A tyrosine at the start of a helix, beside an exposed β-strand, marks the binding site considered here on a DUF600 family protein from Alphaproteobacteria. The binder is an 86-residue minibinder. All structures and outcomes below are computed predictions, and none has been checked by experiment.

Target sequence: MSEADPHLTIARQLAQAAPAGWQKLWTEGEVGDGYSDLLFAYASPDKDRNYFVPSYEQNETIHAELAKLRDRMQQQGRAKWKHFVFTLQPDGKFNLHVDYDD

Starting binder sequence: NLDDAEVIIKGIRLSAGKGRVFLLVEVRSKERATLDEGSKLIRREVEKQFKAKAIVKGISLPKEKTGELIIQEFLAEVEILPLSQQ

Predicted complex (target, then binder):
Amino acid sequence: MSEADPHLTIARQLAQAAPAGWQKLWTEGEVGDGYSDLLFAYASPDKDRNYFVPSYEQNETIHAELAKLRDRMQQQGRAKWKHFVFTLQPDGKFNLHVDYDD
Amino acid sequence: NLDDAEVIIKGIRLSAGKGRVFLLVEVRSKERATLDEGSKLIRREVEKQFKAKAIVKGISLPKEKTGELIIQEFLAEVEILPLSQQ
């Protein structure tokens, strides 16, 4: 239904890639013109930060969807952001936090 | 001896080049890895994680921290072969 929503696509890719047992799941980094720098991590009961890496194809998808969000926000008159944090909780709630001026 | 080394991919840069990535990779070990040893560890970990053949095209001098373990953080340029043309 909202399969074209970039937020939902990113959330699905993260959830599919993450190891079982996560309590908070996120990707953070930078999106620029023609590139992105991403890291991926989750919190578990015994460790607040556990790195993982999605498949190459999942990374390409996440990059493309982040670029779409950046472009759409810019077309809506928002300043061009560079740094972001996309967070997903187990109940499906997500949040995109962006920073300007980096 | 690097048999016990832990290799963690902490970041990935994607660009227009299909099958090409830059990786931020942390190697944790009791011993310091040379650039050649680091390259081999990174290639093996990348091939395991992406289930594909990989070539380490370039590798930086690592940033290092010393404590109970030596932690070396490399920036590596890697080509993932099956995704690009195999």
């Amino acid at each position: 239904m909202s399969e074209a929503d970039p937020h939902l696509t990113i959330a699905r890719q993260l959830a599919q890639a993450a190891p079982a047992g996560w309590q908070k799941l996120w990707t953070e980094g930078e999106v620029g013109d023609g590139y992105s720098d991403l890291l991926f991590a989750y919190a578990s009961p015994d460790k607040d930060r556990n790195y993982f890496v999605p498949s190459y194809e999942q990374n390409e998808t996440i990059h493309a969807e982040l670029a779409k969000l950046r472009d759409r926000m810019q077309q809506q008159g928002r300043a061009k952001w560079k740094h972001f944090v996309f967070t997903l909780q187990p109940d499906g709630k997500f949040n995109l936090h962006v920073d300007y001026d980096d | 001896n690097l048999d016990d080394a832990e290799v963690i991919i902490k970041g990935i840069r994607l660009s227009a080049g299909k099958g090409r990535v830059f990786l931020l990779v942390e190697v944790r070990s009791k011993e310091r890895a040379t650039l050649d040893e680091g390259s081999k560890l990174i290639r093996r970990e990348v091939e395991k994680q992406f289930k594909a053949k990989a070539i380490v095209k370039g590798i930086s001098l690592p940033k290092e921290k010393t404590g109970e373990l030596i932690i070396q953080e490399f920036l590596a340029e890697v080509e993932i072969l099956p995704l690009s043309q195999q």

The binder's first strand pairs with the target strand through backbone hydrogen bonds, from I12 to target L38 and from L14 to target S36. Binder R13 forms a salt bridge with target D37, while binder I8 and K10 rest against target Y51. Binder I9, Q49 and F50 gather around target V53. The tyrosine, target Y56, meets binder L14, G19, V21 and F50. Each variant carries one binder mutation and is compared with the reference, the best design up to that point.

L14->F alters a first-strand leucine that touches target Y56 and N59. As a result, predicted affinity increases. The phenylalanine keeps those contacts and the backbone bond, and also reaches target E60 and H63. Binder I12 gains contact with target F40, while binder V21 leaves Y56. The larger ring probably covers more of the target helix, and this variant becomes the reference.

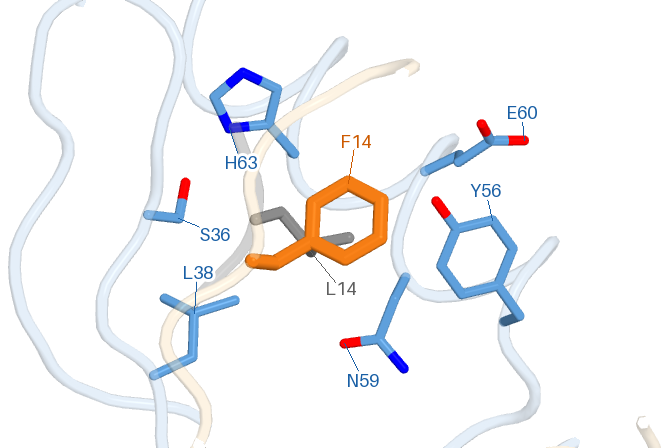
L14->F is shown near target S36, Y56, N59, E60 and H63, with the old side chain gray, the new one orange and target residues blue. Throughout, dashed lines are the polar contacts of just the one model drawn; the discussion ignores those that don't recur across predictions.

I12->W replaces an isoleucine that pairs with target L38 and now lies against target F40 and V53. As modeled, it appears to impair binding severely. No reliable placement of the binder emerges, which suggests that an indole is too bulky for the paired strands. I12 stays.

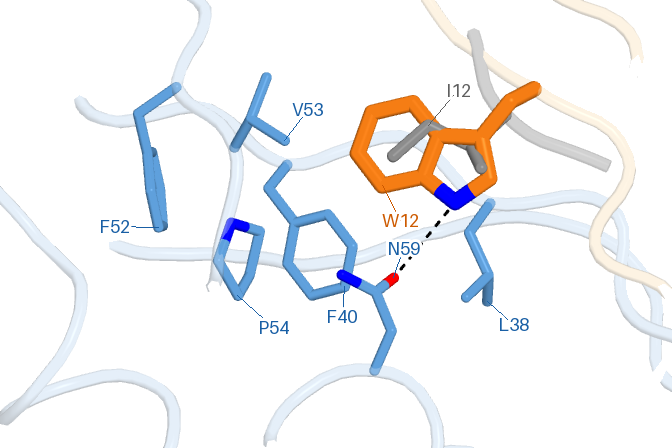
I12->W is shown with target L38, F40, V53 and N59.

F50->M changes a residue of the binder's first helix whose ring contacts target V53 and Y56. Should the binder carry it, affinity is expected to rise sharply. Methionine keeps both contacts, adds target S55 and forms a backbone hydrogen bond with Y56. Nearby, binder Q49 gains a hydrogen bond to the V53 backbone, binder K51 meets S55, and binder I12 settles against target L38. A flexible, nonpolar chain may let the helix end seat more closely. M50 joins F14 in the reference.

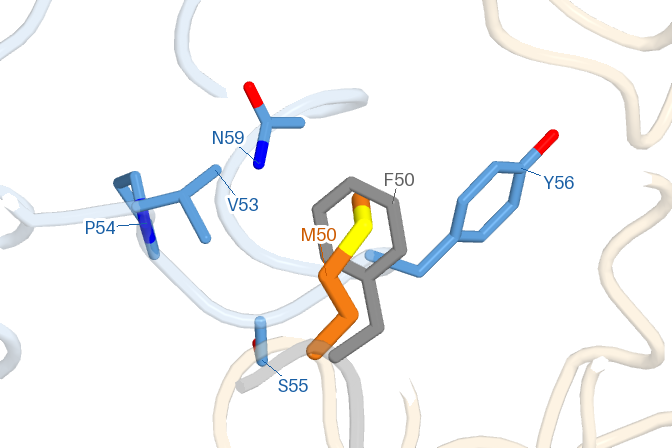
F50->M is shown with target V53, P54, S55 and Y56.

Q49->R replaces the neighboring glutamine, which touches target V53 and bonds to its backbone. The resulting sequence is predicted to bind more loosely. Arginine preserves the contact but loses the hydrogen bond, probably because its length and geometry differ from those of the amide. Q49 is retained.

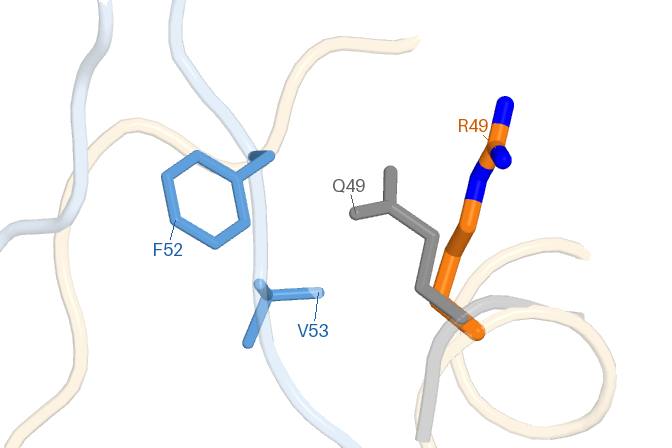
Q49->R is shown with target F52 and V53.

Q49->M exchanges the same amide, bonded to target V53, for a nonpolar chain of similar size. The computed effect on binding is unfavorable. Methionine still touches V53 but has no side-chain donor for the bond, so shape alone seems insufficient. The reference is unchanged.

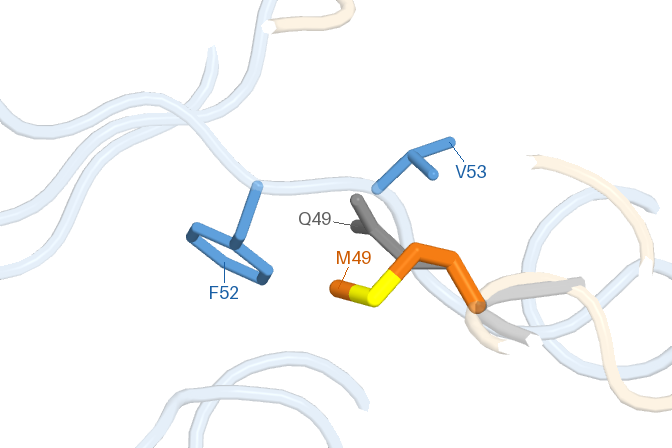
Q49->M is shown with target F52 and V53.

F14->H substitutes a smaller, polar ring for the one spanning target Y56, N59, E60 and H63. With this mutation, predicted affinity decreases. Histidine keeps the strand pairing, touches N59 and H63, and hydrogen-bonds to E60, but it loses Y56, and binder M50 loses target S55. The polar bond apparently does not repay the lost nonpolar coverage, and F14 stays.

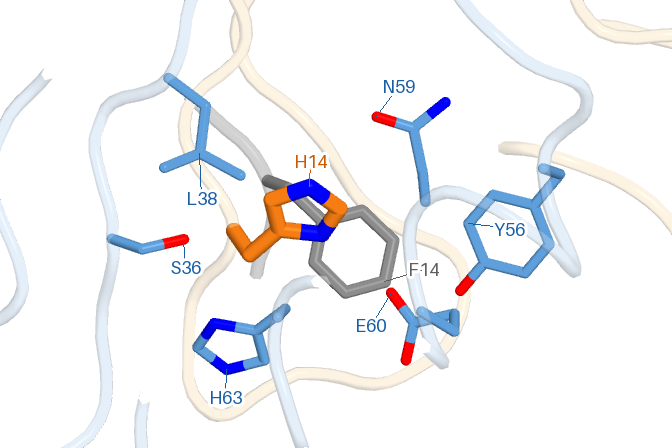
F14->H is shown with target Y56, N59, E60 and H63.

K18->M removes the charge from a binder loop residue that only grazes target Y56. In the model it appears to leave binding unaffected. Methionine is just as peripheral, which likely explains the result, and it is not carried forward.

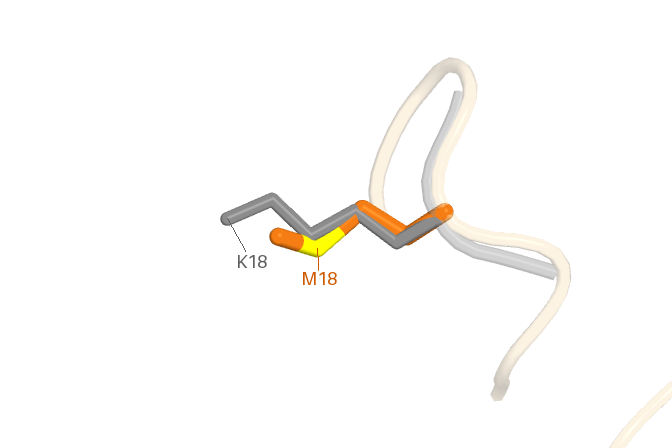
K18->M is shown with no target residue near enough to draw.

I12->K introduces a charge where the binder strand lies against target L38 and F40. Should the binder carry it, affinity is predicted to fall. Lysine keeps the backbone bond, touches target F40, V53 and N59, and hydrogen-bonds to N59, while binder A16 and G17 reach target H63 and E60, respectively. Side-chain packing with L38 is lost, however, and partly burying a charge may cost more than the additions return. I12 is kept.

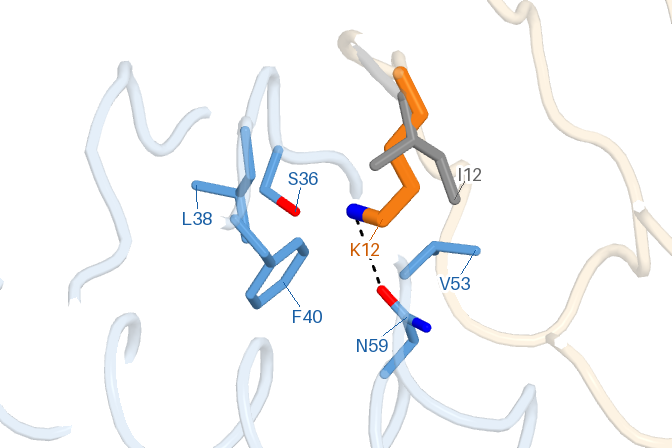
I12->K is shown with target L38, F40, V53 and N59.

M50->W puts a large ring in place of the methionine that contacts target V53, S55 and Y56. This sequence is modeled as binding far more loosely. Tryptophan touches the same residues and bonds to the backbone of target P54, but the backbone bond with Y56 disappears. Binder Q49 also loses its bond to V53, and binder K51 leaves S55. The bulk probably displaces the helix end, and M50 remains.

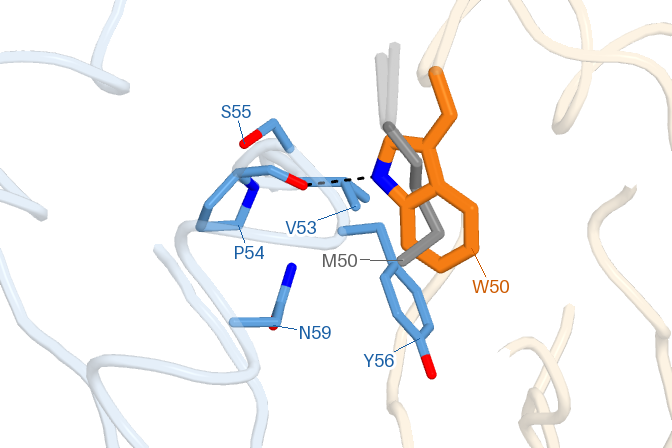
M50->W is shown with target V53, P54, S55 and Y56.

M50->V places a short, branched side chain at that same contact with target V53, S55 and Y56. Per the model, it probably impairs recognition greatly, and no dependable bound arrangement is found. Valine may be too short to fill the space, and its β-branching is poorly suited to a helix. The variant is set aside.

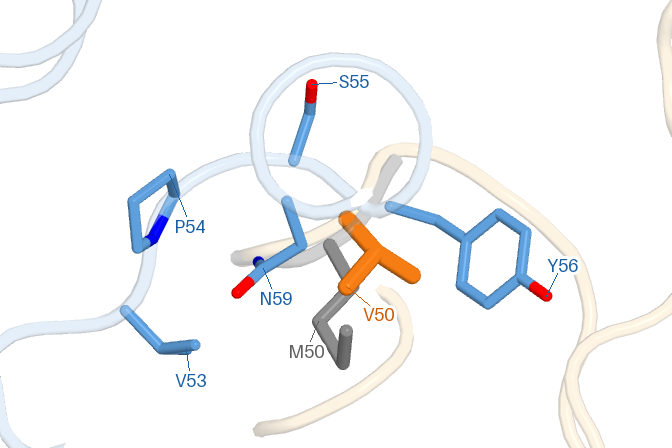
M50->V, laid onto the earlier design's pose, is shown with target V53, P54, S55 and Y56.

I9->F enlarges a first-strand residue that touches target V53. The predicted effect on binding is strongly unfavorable. The model cannot place this binder with confidence, so the cause is uncertain, although the ring could crowd V53 or the binder's own fold. I9 stays.

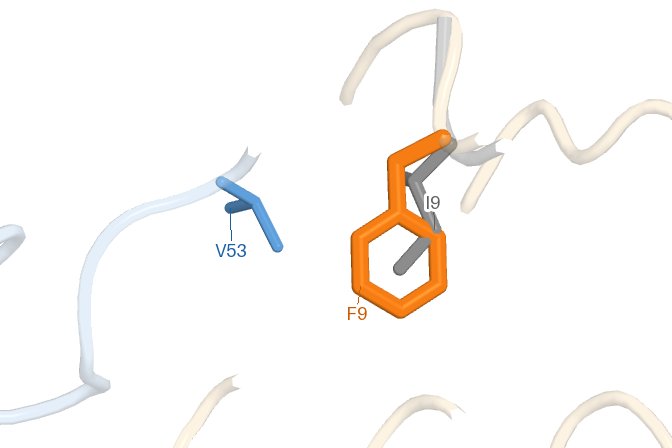
I9->F, laid onto the earlier design's pose, is shown with target V53.

A52->R lengthens a residue in the loop after the binder's first helix, where alanine makes no lasting target contact. As a result, modeled affinity increases. Arginine lies against target Y56 and forms a salt bridge with target E57, although binder M50 loses contact with target S55. Its long chain and positive tip plausibly suit an aromatic ring next to an acid. R52 joins F14 and M50 in the reference.

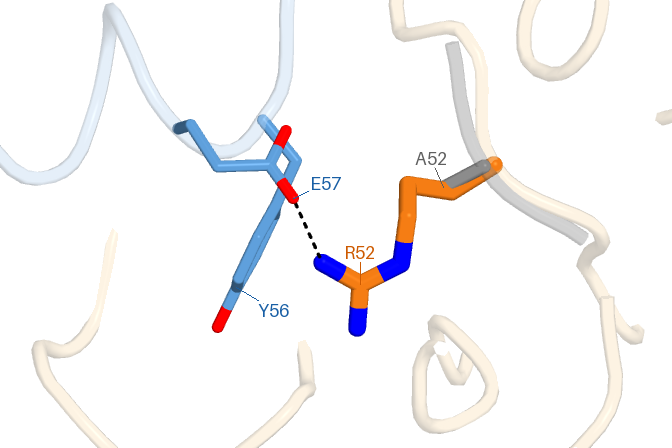
A52->R is shown with target Y56 and E57.

K40->E reverses a charge on the binder's first helix, at a position with no persistent target contact. The modeled reversal appears to leave binding about the same. Glutamate also finds no partner, probably because it lies away from the interface, and K40 is kept.

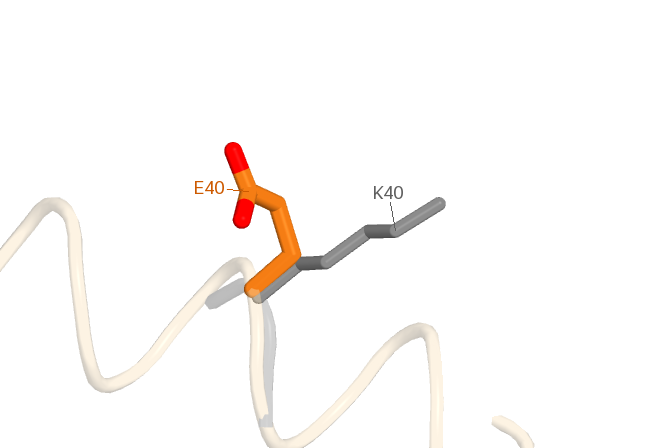
K40->E is shown with no target residue near enough to draw.

M50->Q puts a polar chain of similar length where methionine contacts target V53 and Y56. Should the binder carry it, affinity is expected to fall steeply. Glutamine bonds to the backbones of target P54 and Y56 and touches S55 and Y56, but it leaves V53, and binder Q49 loses its hydrogen bond there. The position seems to need nonpolar character as well as a slender shape, so M50 stays.

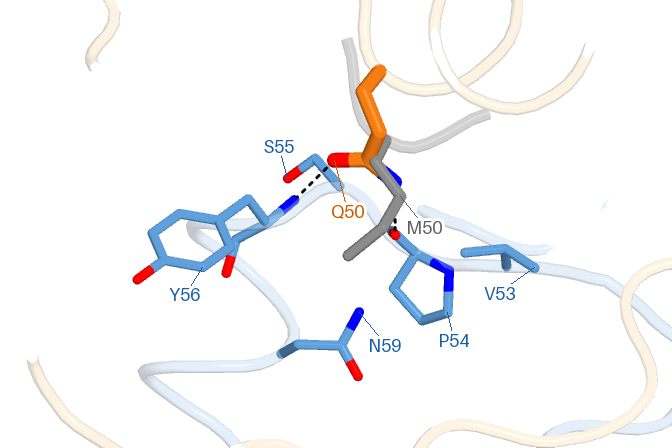
M50->Q is shown with target V53, P54, S55 and Y56.

L83->I alters a loop residue near the binder's C-terminus that only brushes target E57. The sequence is predicted to bind with essentially unchanged tightness. Isoleucine remains at the margin, where branching probably matters little, although binder M50 regains contact with target S55. The reference keeps L83.

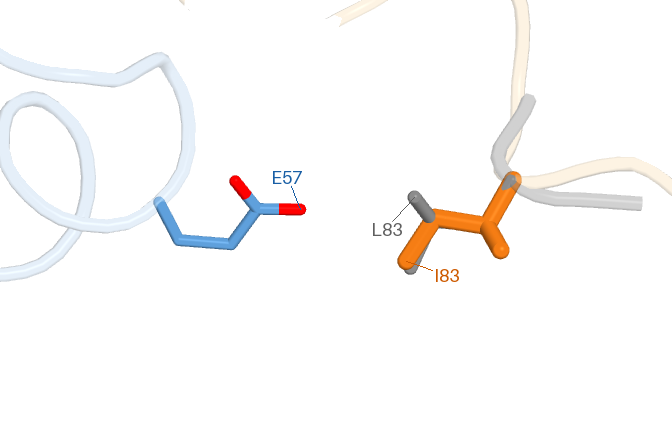
L83->I is shown with target E57.

Q49->L replaces the amide bonded to the backbone of target V53 with a branched hydrocarbon. Per the model, it probably impairs recognition. Leucine touches V53 without the hydrogen bond, and new contacts from binder A16 to target H63 and from binder G17 to target E60 apparently do not compensate. Q49 is retained.

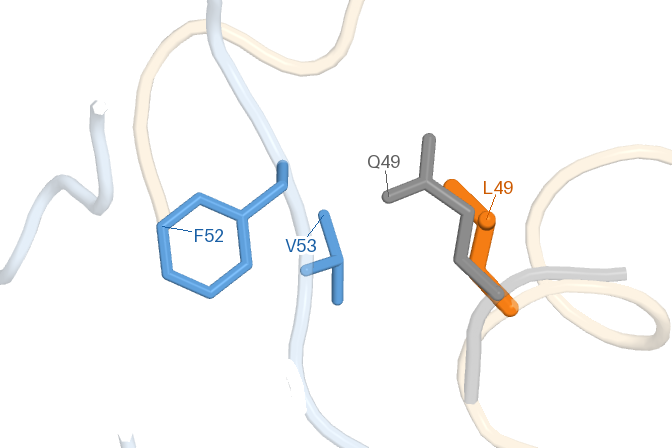
Q49->L is shown with target F52 and V53.

K10->V shortens a first-strand residue resting on target Y51. The computed effect on binding is neutral. Valine also meets Y51, while binder I12 shifts its side-chain contact from target L38 to V53. The contact with Y51 seems not to depend on a charge, and the mutation is not adopted.

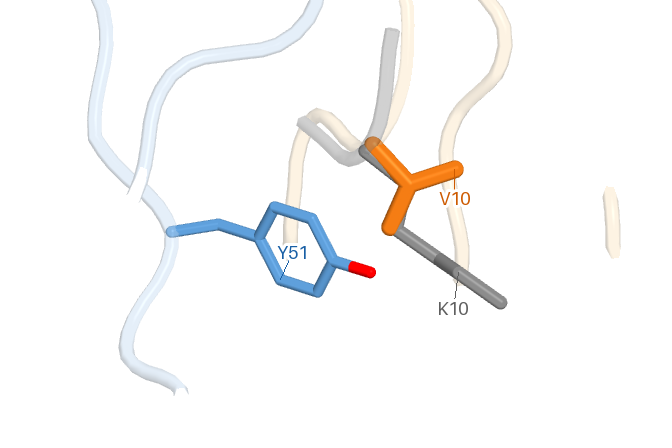
K10->V is shown with target Y51.

Q49->Y places an aromatic ring where glutamine touches and hydrogen-bonds to target V53. With this mutation, predicted affinity decreases greatly. Tyrosine contacts target V53, P54, S55 and Y56, and bonds to N59 and the backbones of P54 and Y56, while binder I12 gains N59. Yet the V53 bond is gone, as are the contacts of binder I8 with target Y51 and binder R13 with target Y35, and the bond from binder G19 to Y56. The ring probably gains its local contacts by shifting the whole binder, and Q49 stays.

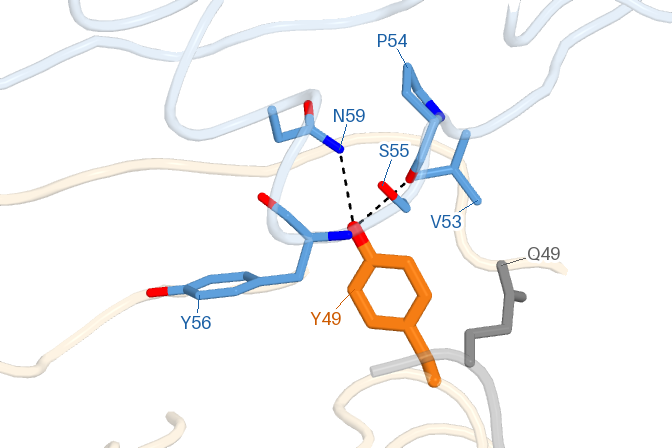
Q49->Y, with the old binder laid onto the new pose, is shown with target V53, P54, S55, Y56 and N59.

The best design overall carries L14->F, F50->M and A52->R. It is predicted to bind far better than the starting design, and its interface is modeled with confidence.

Final binder sequence: NLDDAEVIIKGIRFSAGKGRVFLLVEVRSKERATLDEGSKLIRREVEKQMKRKAIVKGISLPKEKTGELIIQEFLAEVEILPLSQQ

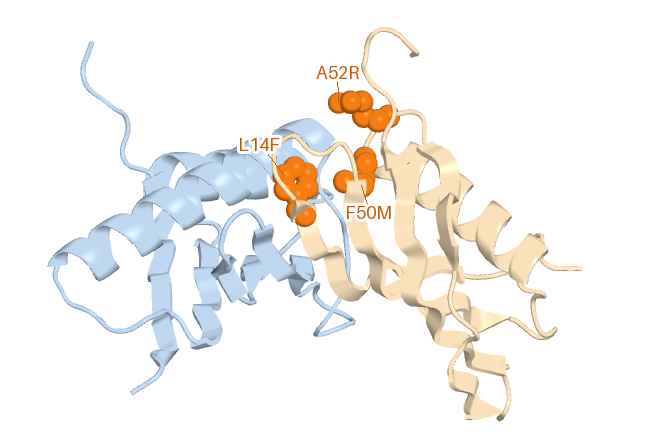
The whole final complex is shown with the target pale blue, the binder pale orange and the side chains that differ from the start as orange spheres.

For this target, the predictions favor a binder that pairs a strand with target S36 and L38 and closes around target V53 and Y56. On that strand, they favor isoleucine at binder positions 9 and 12, and phenylalanine at 14 to cover the target helix. Binder R13 supplies a salt bridge to target D37, although no variant tests its value. Around the end of the binder helix, they favor glutamine at 49 to bond with the V53 backbone, a flexible, nonpolar methionine at 50, and arginine at 52 to reach target Y56 and E57. Binder positions 10, 18, 40 and 83 tolerate the substitution tried at each.

The predictions disfavor large rings at binder positions 9, 12, 49 and 50, lysine at 12, histidine at 14, a short or polar residue at 50, and replacements at 49 that give up the bond to target V53. Added contacts appear to help only when the existing close fit around that bond and the nonpolar packing of the paired strand are preserved.